# Editing a nanobody against a bacterial GP-PDE domain protein

The target was a bacterial protein containing a GP-PDE (glycerophosphodiester phosphodiesterase) domain. The site lay across several neighboring strands and their surrounding loops, a surface that mixed hydrophobic side chains with charged ones.

Target sequence: MTRCTLFAHRGSKTLAPENTLSAFQAALDHGINWIETDVDILGDGTPIIMHDTALDRTTNHPGSYYDLTAEDLDDIDAGSWFSTDFAGEKVPTFAELIRFMNEHELNANIEIKSNEQGKKQTLTLIDNVIAELEHLDPARKVIVSSFNHVLLSIFKQRAPKLPVGCLYETVALYDDWKSMLELVGADYIHPEDSYLTKQRVDAFHAAGFGINAWTVDDPGRANQLANWGVDGVISNCPERLKGIAGAVSEK

Starting nanobody: EVQLVESGGGLVQPGGSLRLSCAASGFTFSRYDMGWFRQAPGQEREFVALIIRGGRYTDYEDSAKGRFTISRDNAKNTVYLQMNSLKPEDTGVYFCAADFMILTRGANADYWGQGTQVTVSS

Structure prediction before any mutation:
Amino acid sequence: MTRCTLFAHRGSKTLAPENTLSAFQAALDHGINWIETDVDILGDGTPIIMHDTALDRTTNHPGSYYDLTAEDLDDIDAGSWFSTDFAGEKVPTFAELIRFMNEHELNANIEIKSNEQGKKQTLTLIDNVIAELEHLDPARKVIVSSFNHVLLSIFKQRAPKLPVGCLYETVALYDDWKSMLELVGADYIHPEDSYLTKQRVDAFHAAGFGINAWTVDDPGRANQLANWGVDGVISNCPERLKGIAGAVSEK
Amino acid sequence: EVQLVESGGGLVQPGGSLRLSCAASGFTFSRYDMGWFRQAPGQEREFVALIIRGGRYTDYEDSAKGRFTISRDNAKNTVYLQMNSLKPEDTGVYFCAADFMILTRGANADYWGQGTQVTVSS
């Protein structure tokens, strides 16, 4: 029986501002119970939900958040850029995401950003994410992913119970992927969809890894990937993909 | 149709051993995380052990560490729980569980067996 999990990329980001509780709620409202989201860290050590290294694109605040504190978030609007209906929407903290996941039975693929501040802040990000995940209801499911595979290796060593997935852009997916995944201790490979082939998918599965492809918005392509046995697709519009082979979108 | 059929339960004295088996059908076994949960009368279903697809990672509840071993045989579509040094507090109905995405310590899995009784009594 074909099974394919649908992940809402930064929430249902075509329906609500990306990486906000409203975007996560929009996914739930359409029967999508897995999100993908992004975690980085403020200057005070608070993990937050944010894709970019600057606030300009998705908030009313200019510049970097690396020098901000959690208190500073109270004055930042993360919704008006999307539409006036979301004015006053907040940048969530990671702790707020965990509470939301517990309250709404939401599961998550959590991408830890490759922090640009150096080793000390990267290790603090890892440790603080692990600490917050200890508050997750045991029934909640998470995958921790990153493009920074060294970061993931450290994460897996410190939190061996948590499944991890190595993110790969197509141009970076070299022939040593099996060695890399095994050295990291990864449970999943998260390849970019571009040029992903059935032969590649078969090779990943033969080596014992799960596969979550990104970013897949075309229903025909998503259906093809599902029929090849890809374990999940990460989509900007997962609510439009519920009809693909073996789609898993509720509970 | 999906089925998980447990066997190997029974009555055993403290310090004894049992080997539970769970035969799976109706899904691609090698793509699923597998596990065991137990339920004592009047209590919630509790995590015992899990083994992920590929078999690279196992996890155990604290009291089972060193006494129980979970394993899987993909050729036989079967997951096993070897239980050694059994104690009265291990008594309960043991359920096989399967999950396509991720089996966690929470009792939230795609499929469940009917359970097999394990009784540890002097």
């Amino acid at each position: 029986m074909t099974r394919c999990t649908l992940f809402a990329h930064r929430g249902s980001k075509t329906l609500a501002p990306e990486n906000t509780l409203s975007a996560f709620q929009a996914a739930l409202d359409h029967g999508i119970n897995w999100i993908e989201t992004d975690v980085d860290i403020l200057g005070d050590g608070t993990p937050i939900i944010m894709h970019d290294t600057a606030l300009d694109r998705t908030t009313n605040h200019p510049g970097s958040y690396y020098d901000l504190t959690a208190e500073d978030l109270d004055d930042i609007d993360a919704g008006s850029w999307f539409s006036t209906d979301f004015a006053g929407e907040k940048v969530p903290t990671f702790a707020e995401l965990i509470r939301f996941m517990n309250e709404h039975e939401l599961n998550a693929n959590i991408e830890i950003k490759s922090n640009e501040q150096g080793k000390k802040q990267t290790l603090t990000l890892i440790d603080n994410v692990i600490a917050e995940l200890e508050h997750l209801d045991p029934a909640r499911k998470v995958i921790v992913s990153s493009f920074n595979h060294v970061l993931l290796s450290i994460f897996k060593q410190r939190a061996p119970k948590l499944p991890v997935g190595c993110l790969y852009e197509t141009v970076a997916l070299y022939d040593d992927w099996k060695s890399m995944l095994e050295l990291v201790g990864a449970d999943y490979i998260h390849p970019e969809d571009s040029y992903l082939t059935k032969q590649r998918v078969d090779a990943f599965h033969a080596a014992g890894f799960g596969i979550n492809a990104w970013t897949v918005d075309d229903p025909g392509r998503a259906n093809q990937l599902a029929n090849w046995g890809v374990d999940g697709v990460i989509s900007n519009c997962p609510e439009r993909l519920k009809g693909i082979a073996g789609a898993v979108s509720e509970k | 149709e999906v089925q998980l059929v447990e066997s190997g339960g029974g009555l055993v004295q403290p310090g004894g051993s049992l080997r539970l088996s769970c035969a799976a059908s109706g899904f691609t076994f090698s793509r699923y995380d597998m596990g065991w949960f137990r339920q004592a009368p009047g209590q919630e279903r509790e995590f015992v052990a899990l083994i992920i697809r590929g078999g690279r990672y196992t996890d155990y509840e604290d009291s089972a560490k060193g006494r129980f071993t979970i394993s899987r045989d993909n050729a036989k579509n079967t997951v096993y729980l070897q239980m050694n040094s059994l104690k009265p507090e291990d008594t309960g109905v043991y359920f096989c569980a399967a999950d396509f995405m991720i089996l966690t310590r929470g009792a939230n899995a795609d499929y469940w067996g009917q359970g097999t009784q394990v009784t540890v009594s002097s």

All the structures and binding outcomes described here were computed, and none was measured. Each design added one edit to the baseline, meaning the best design up to that point, and was compared with it. Residues are numbered sequentially along each chain, not by an antibody scheme, and CDR1, CDR2 and CDR3 are the nanobody's binding loops.

## Aspartate 99 to glutamate

In CDR3, Asp99 formed a salt bridge with the target's Lys141. Lengthening it to glutamate gave a design that ranked better and became the baseline.

Glu99 kept the bridge and also rested against the lysine, so the extra reach probably improved the fit. Elsewhere, the binder's Arg31, Arg53 and Ile102 gained contacts with the target's Arg3 backbone, Gly210 and Tyr188, respectively.

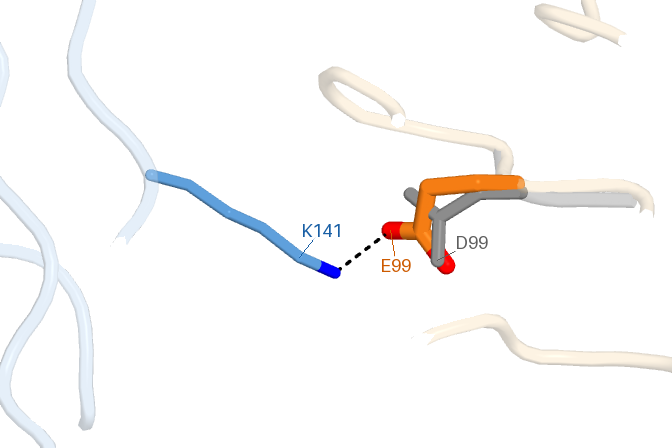
Aspartate 99 (gray) to glutamate (orange), with the target's Lys141 in blue. Here and below, any dashes link polar atoms that lie close in one sampled model; the text follows the consensus of the predictions, so the two can differ.

## Arginine 56 to phenylalanine

Arg56 in CDR2 paired with the target's Glu182, hydrogen-bonded to the Ala207 backbone and leaned on Phe209. The predicted effect of phenylalanine here was negative, and arginine stayed.

Phe56 retained only the Phe209 contact. Its ring offered neither a charge nor a hydrogen-bond donor, which likely explained the drop.

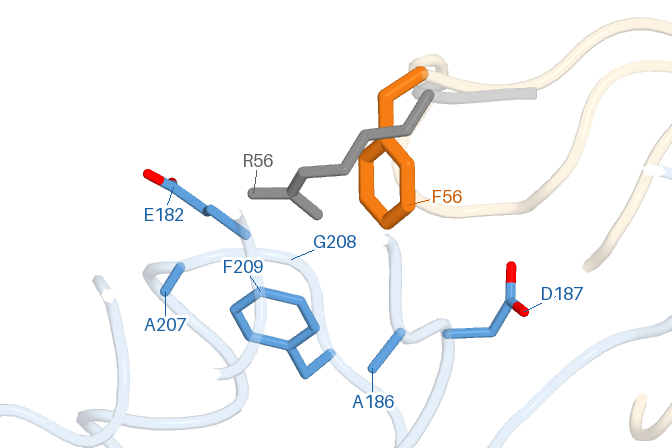
Arginine 56 to phenylalanine, near target residues including Glu182, Ala207 and Phe209.

## Methionine 101 to phenylalanine

Met101 in CDR3 nestled among the target's strand residues Thr5, Phe7, Trp34 and Tyr188. With phenylalanine in its place, the design ranked far worse and was dropped.

The edited binder could not be placed reliably, leaving no new contacts to interpret. A rigid ring may have been too bulky for a space that flexible methionine could thread into.

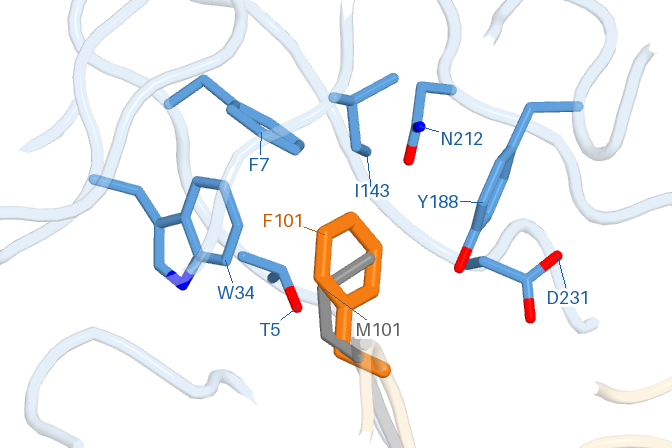
Methionine 101 to phenylalanine, among target residues including Thr5, Phe7, Trp34 and Tyr188.

## Tyrosine 32 to valine

Tyr32 in CDR1 made a hydrogen bond to the target's Arg3. Valine ranked worse, so tyrosine remained.

Val32 had no lasting contact with the target. Its neighbor Arg31 also shifted toward the target's His205, giving up its bond to the Arg3 backbone, its packing against Gly229 and its salt bridge with Asp231. The cost may have come from branched valine disturbing the loop, more than from losing tyrosine's own bond.

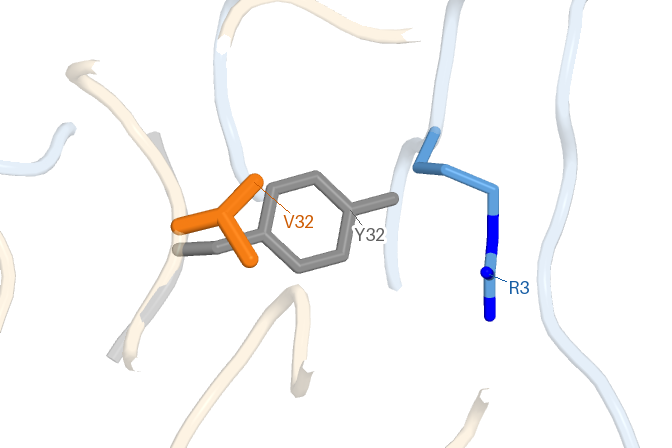
Tyrosine 32 to valine, with the target's Arg3.

## Isoleucine 102 to valine

Ile102 in CDR3 sat against the target's Lys141, Ile143, Pro163 and Tyr188. Trimming it to valine had a positive predicted effect, and the edit joined Glu99 in the baseline.

Val102 let go of Tyr188 but held the rest, while the binder's Arg56 settled against the target's Glu182. The smaller side chain perhaps seated more comfortably, though the contacts did not clearly explain the gain.

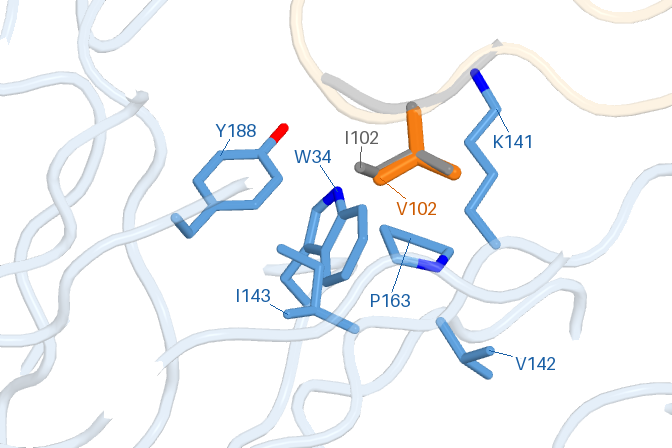
Isoleucine 102 to valine, beside target residues including Lys141, Ile143, Pro163 and Tyr188.

## Tyrosine 57 to threonine

Tyr57 in CDR2 lay on a target loop at Pro160 and Lys161. The threonine design ranked better and was carried forward.

Thr57 still touched Lys161 and now hydrogen-bonded to the target's Lys156 and Asp187. A short side chain bearing a hydroxyl seemed to suit this charged patch. The binder's Arg53 also reached the target's Tyr188, although its Arg56, Met101 and Asn108 each lost some contact.

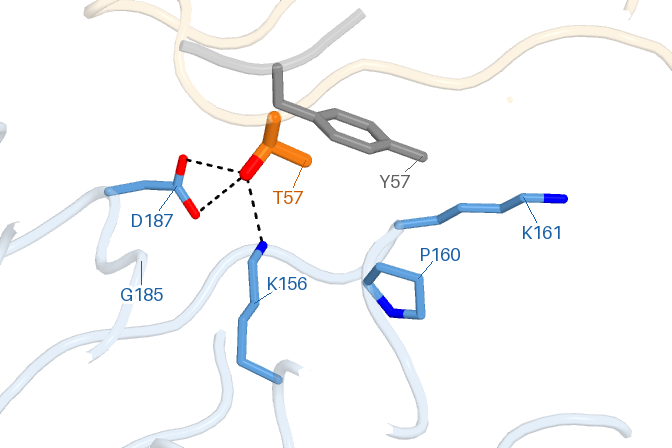
Tyrosine 57 to threonine, with target residues including Lys156, Pro160, Lys161 and Asp187.

## Tyrosine 32 to asparagine

The binder's Tyr32, still bonded to the target's Arg3, was next changed to asparagine. The ranking was essentially unchanged, and the baseline stood.

Like valine, Asn32 made no consistent target contact, but this time Arg31 kept its partners. That suggested the tyrosine's bond was dispensable as long as its neighbor stayed in place.

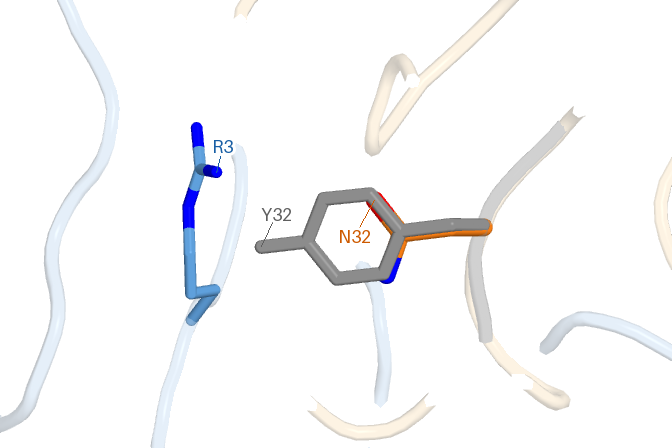
Tyrosine 32 to asparagine, with the target's Arg3.

## Arginine 53 to valine

Arg53 in CDR2 pressed against the target's Tyr188 and Gly210 and formed a salt bridge with Asp231. Valine ranked about level and was not adopted.

Val53 merely grazed the surface. Meanwhile, the binder's Arg56 bonded to the target's Gly208 backbone, and the binder's Thr104 met the target's Ala139. Those gains may have offset the loss, or the bridge may have contributed little.

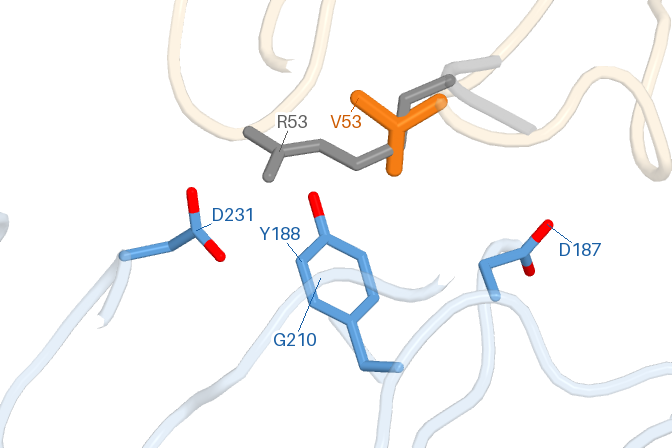
Arginine 53 to valine, near the target's Asp187, Tyr188, Gly210 and Asp231.

## Threonine 104 to aspartate

Thr104 in CDR3 hydrogen-bonded to the target's Pro138 backbone and touched Lys141. The predicted effect of aspartate was roughly neutral, so threonine stayed.

Asp104 lost the bond and lay against the target's Ala139 and Lys141, without forming a salt bridge. The binder's Arg105 picked up a backbone bond to Pro138, possibly compensating.

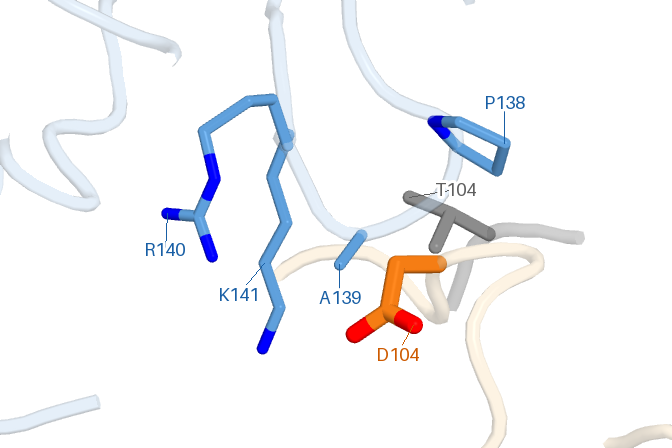
Threonine 104 to aspartate, alongside the target's Pro138 through Lys141.

## Threonine 58 to alanine

Thr58 in CDR2 only brushed the target's Lys161. Alanine made no appreciable difference to the ranking and was not kept.

Ala58 was just as peripheral, and only packing contacts shifted elsewhere. The threonine hydroxyl apparently did little for the interface.

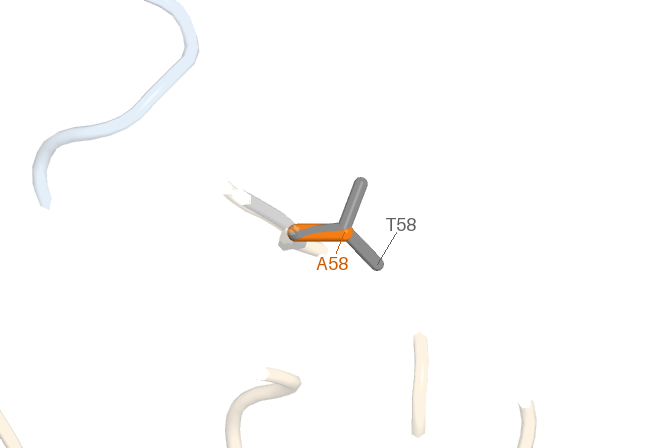
Threonine 58 to alanine, with no target residue near enough to draw.

## Asparagine 108 to serine

In this baseline, Asn108 in CDR3 made only glancing contact with the target's Lys141. A serine there ranked about the same, leaving the baseline intact.

Ser108 found no stable partner, but there was probably little to lose at this position.

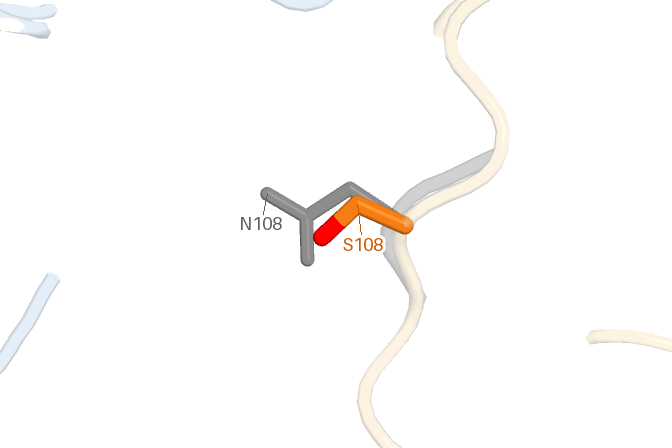
Asparagine 108 to serine, with no target residue within drawing distance.

## Threonine 104 to valine

The binder's Thr104, with its bond to the target's Pro138 backbone and its contact with Lys141, was swapped for similarly shaped valine. The design ranked on a par with the baseline and was set aside.

Val104 rested on the target's Ala139 and Lys141, as aspartate had. Since both replacements gave up the hydrogen bond without penalty, it appeared to be optional.

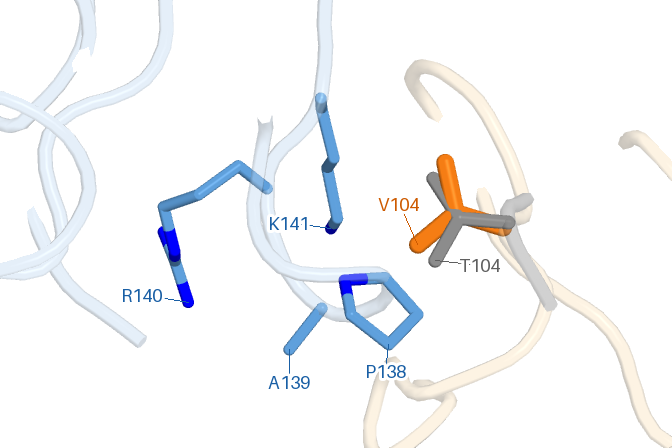
Threonine 104 to valine, alongside the target's Pro138 through Lys141.

## Threonine 28 to tryptophan

Thr28 in CDR1 had no persistent contact with the target. Enlarging it to tryptophan left the ranking much as it was, and threonine was retained.

Trp28 reached the target's Gly229, but laying a ring on this loop probably buried too little surface to matter.

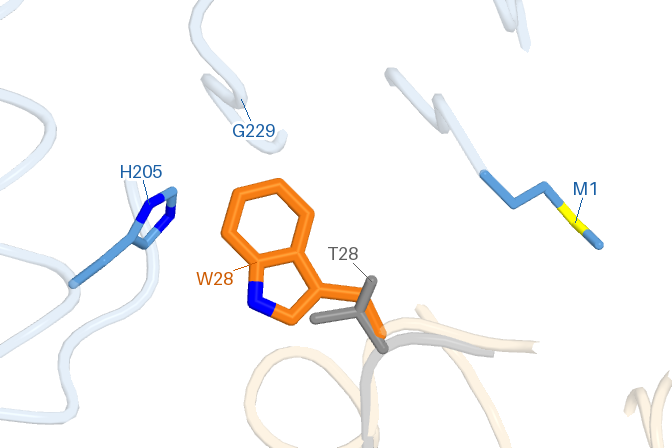
Threonine 28 to tryptophan, near the target's Met1, His205 and Gly229.

## Glycine 106 to alanine

Gly106 in CDR3 shared a backbone-to-backbone hydrogen bond with the target's Pro138. Alanine had a roughly neutral predicted effect and was not carried forward.

Ala106 traded that bond for contact with the target's Ala139, seemingly an even exchange.

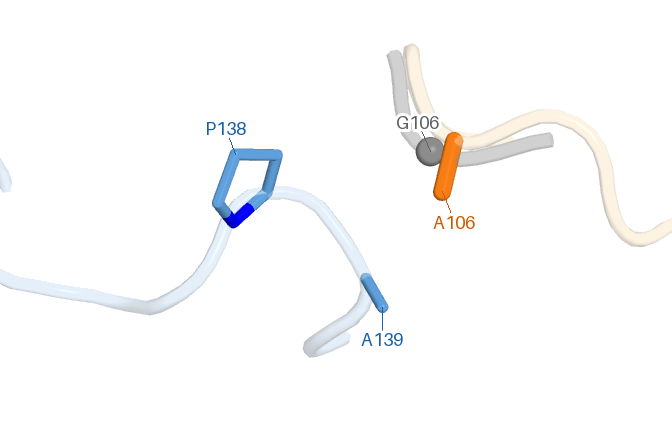
Glycine 106 to alanine, with the target's Pro138 and Ala139.

## Glutamate 99 to arginine

The binder's Glu99 lay against the target's Lys141 and formed a salt bridge with it. Reversing the charge with arginine produced a design that ranked about the same, so glutamate remained.

Arg99 still leaned on the lysine despite their like charges, and it hydrogen-bonded to the backbone of the target's Lys251. That bond may have offset some repulsion. With both longer residues faring alike and aspartate trailing glutamate, reach seemed to matter more than charge.

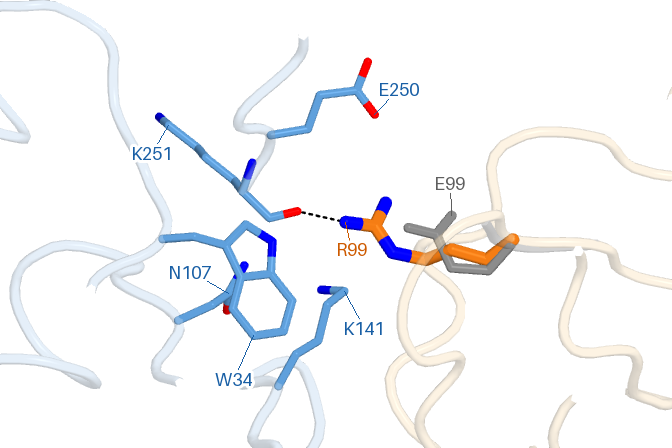
Glutamate 99 to arginine, with target residues including Lys141, Glu250 and Lys251.

## The resulting nanobody

The best design combined aspartate 99 to glutamate, isoleucine 102 to valine and tyrosine 57 to threonine. It ranked far better than the starting nanobody, and its interface was predicted with confidence.

Final sequence: EVQLVESGGGLVQPGGSLRLSCAASGFTFSRYDMGWFRQAPGQEREFVALIIRGGRTTDYEDSAKGRFTISRDNAKNTVYLQMNSLKPEDTGVYFCAAEFMVLTRGANADYWGQGTQVTVSS

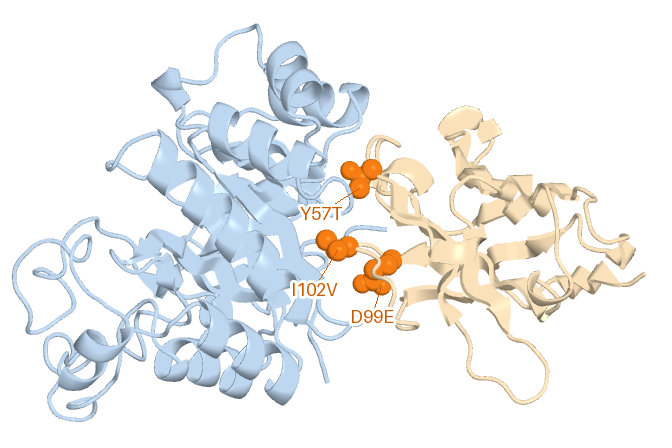
The final complex, with the target in pale blue, the binder in pale orange and the edited side chains as orange spheres.

## What this target wanted from a binder

At the core, the predictions favored modestly sized hydrophobic side chains in CDR3: flexible methionine at 101 against the target's Phe7, Trp34 and Tyr188, and compact valine at 102 against its Ile143 and Pro163. Around that core, they favored a long side chain at 99 reaching the target's Lys141, a small hydrogen-bonding residue at 57 by its Lys156 and Asp187, and arginine at 56 facing its Glu182.

Binder positions 28, 53, 58, 104, 106 and 108 tolerated the replacements tried without benefiting from them, so a contact gained or lost did not always count. The changes to avoid, according to the predictions, were phenylalanine at 56, valine at 32, which appeared to pull the binder's Arg31 away from the target's Asp231, and above all phenylalanine at 101.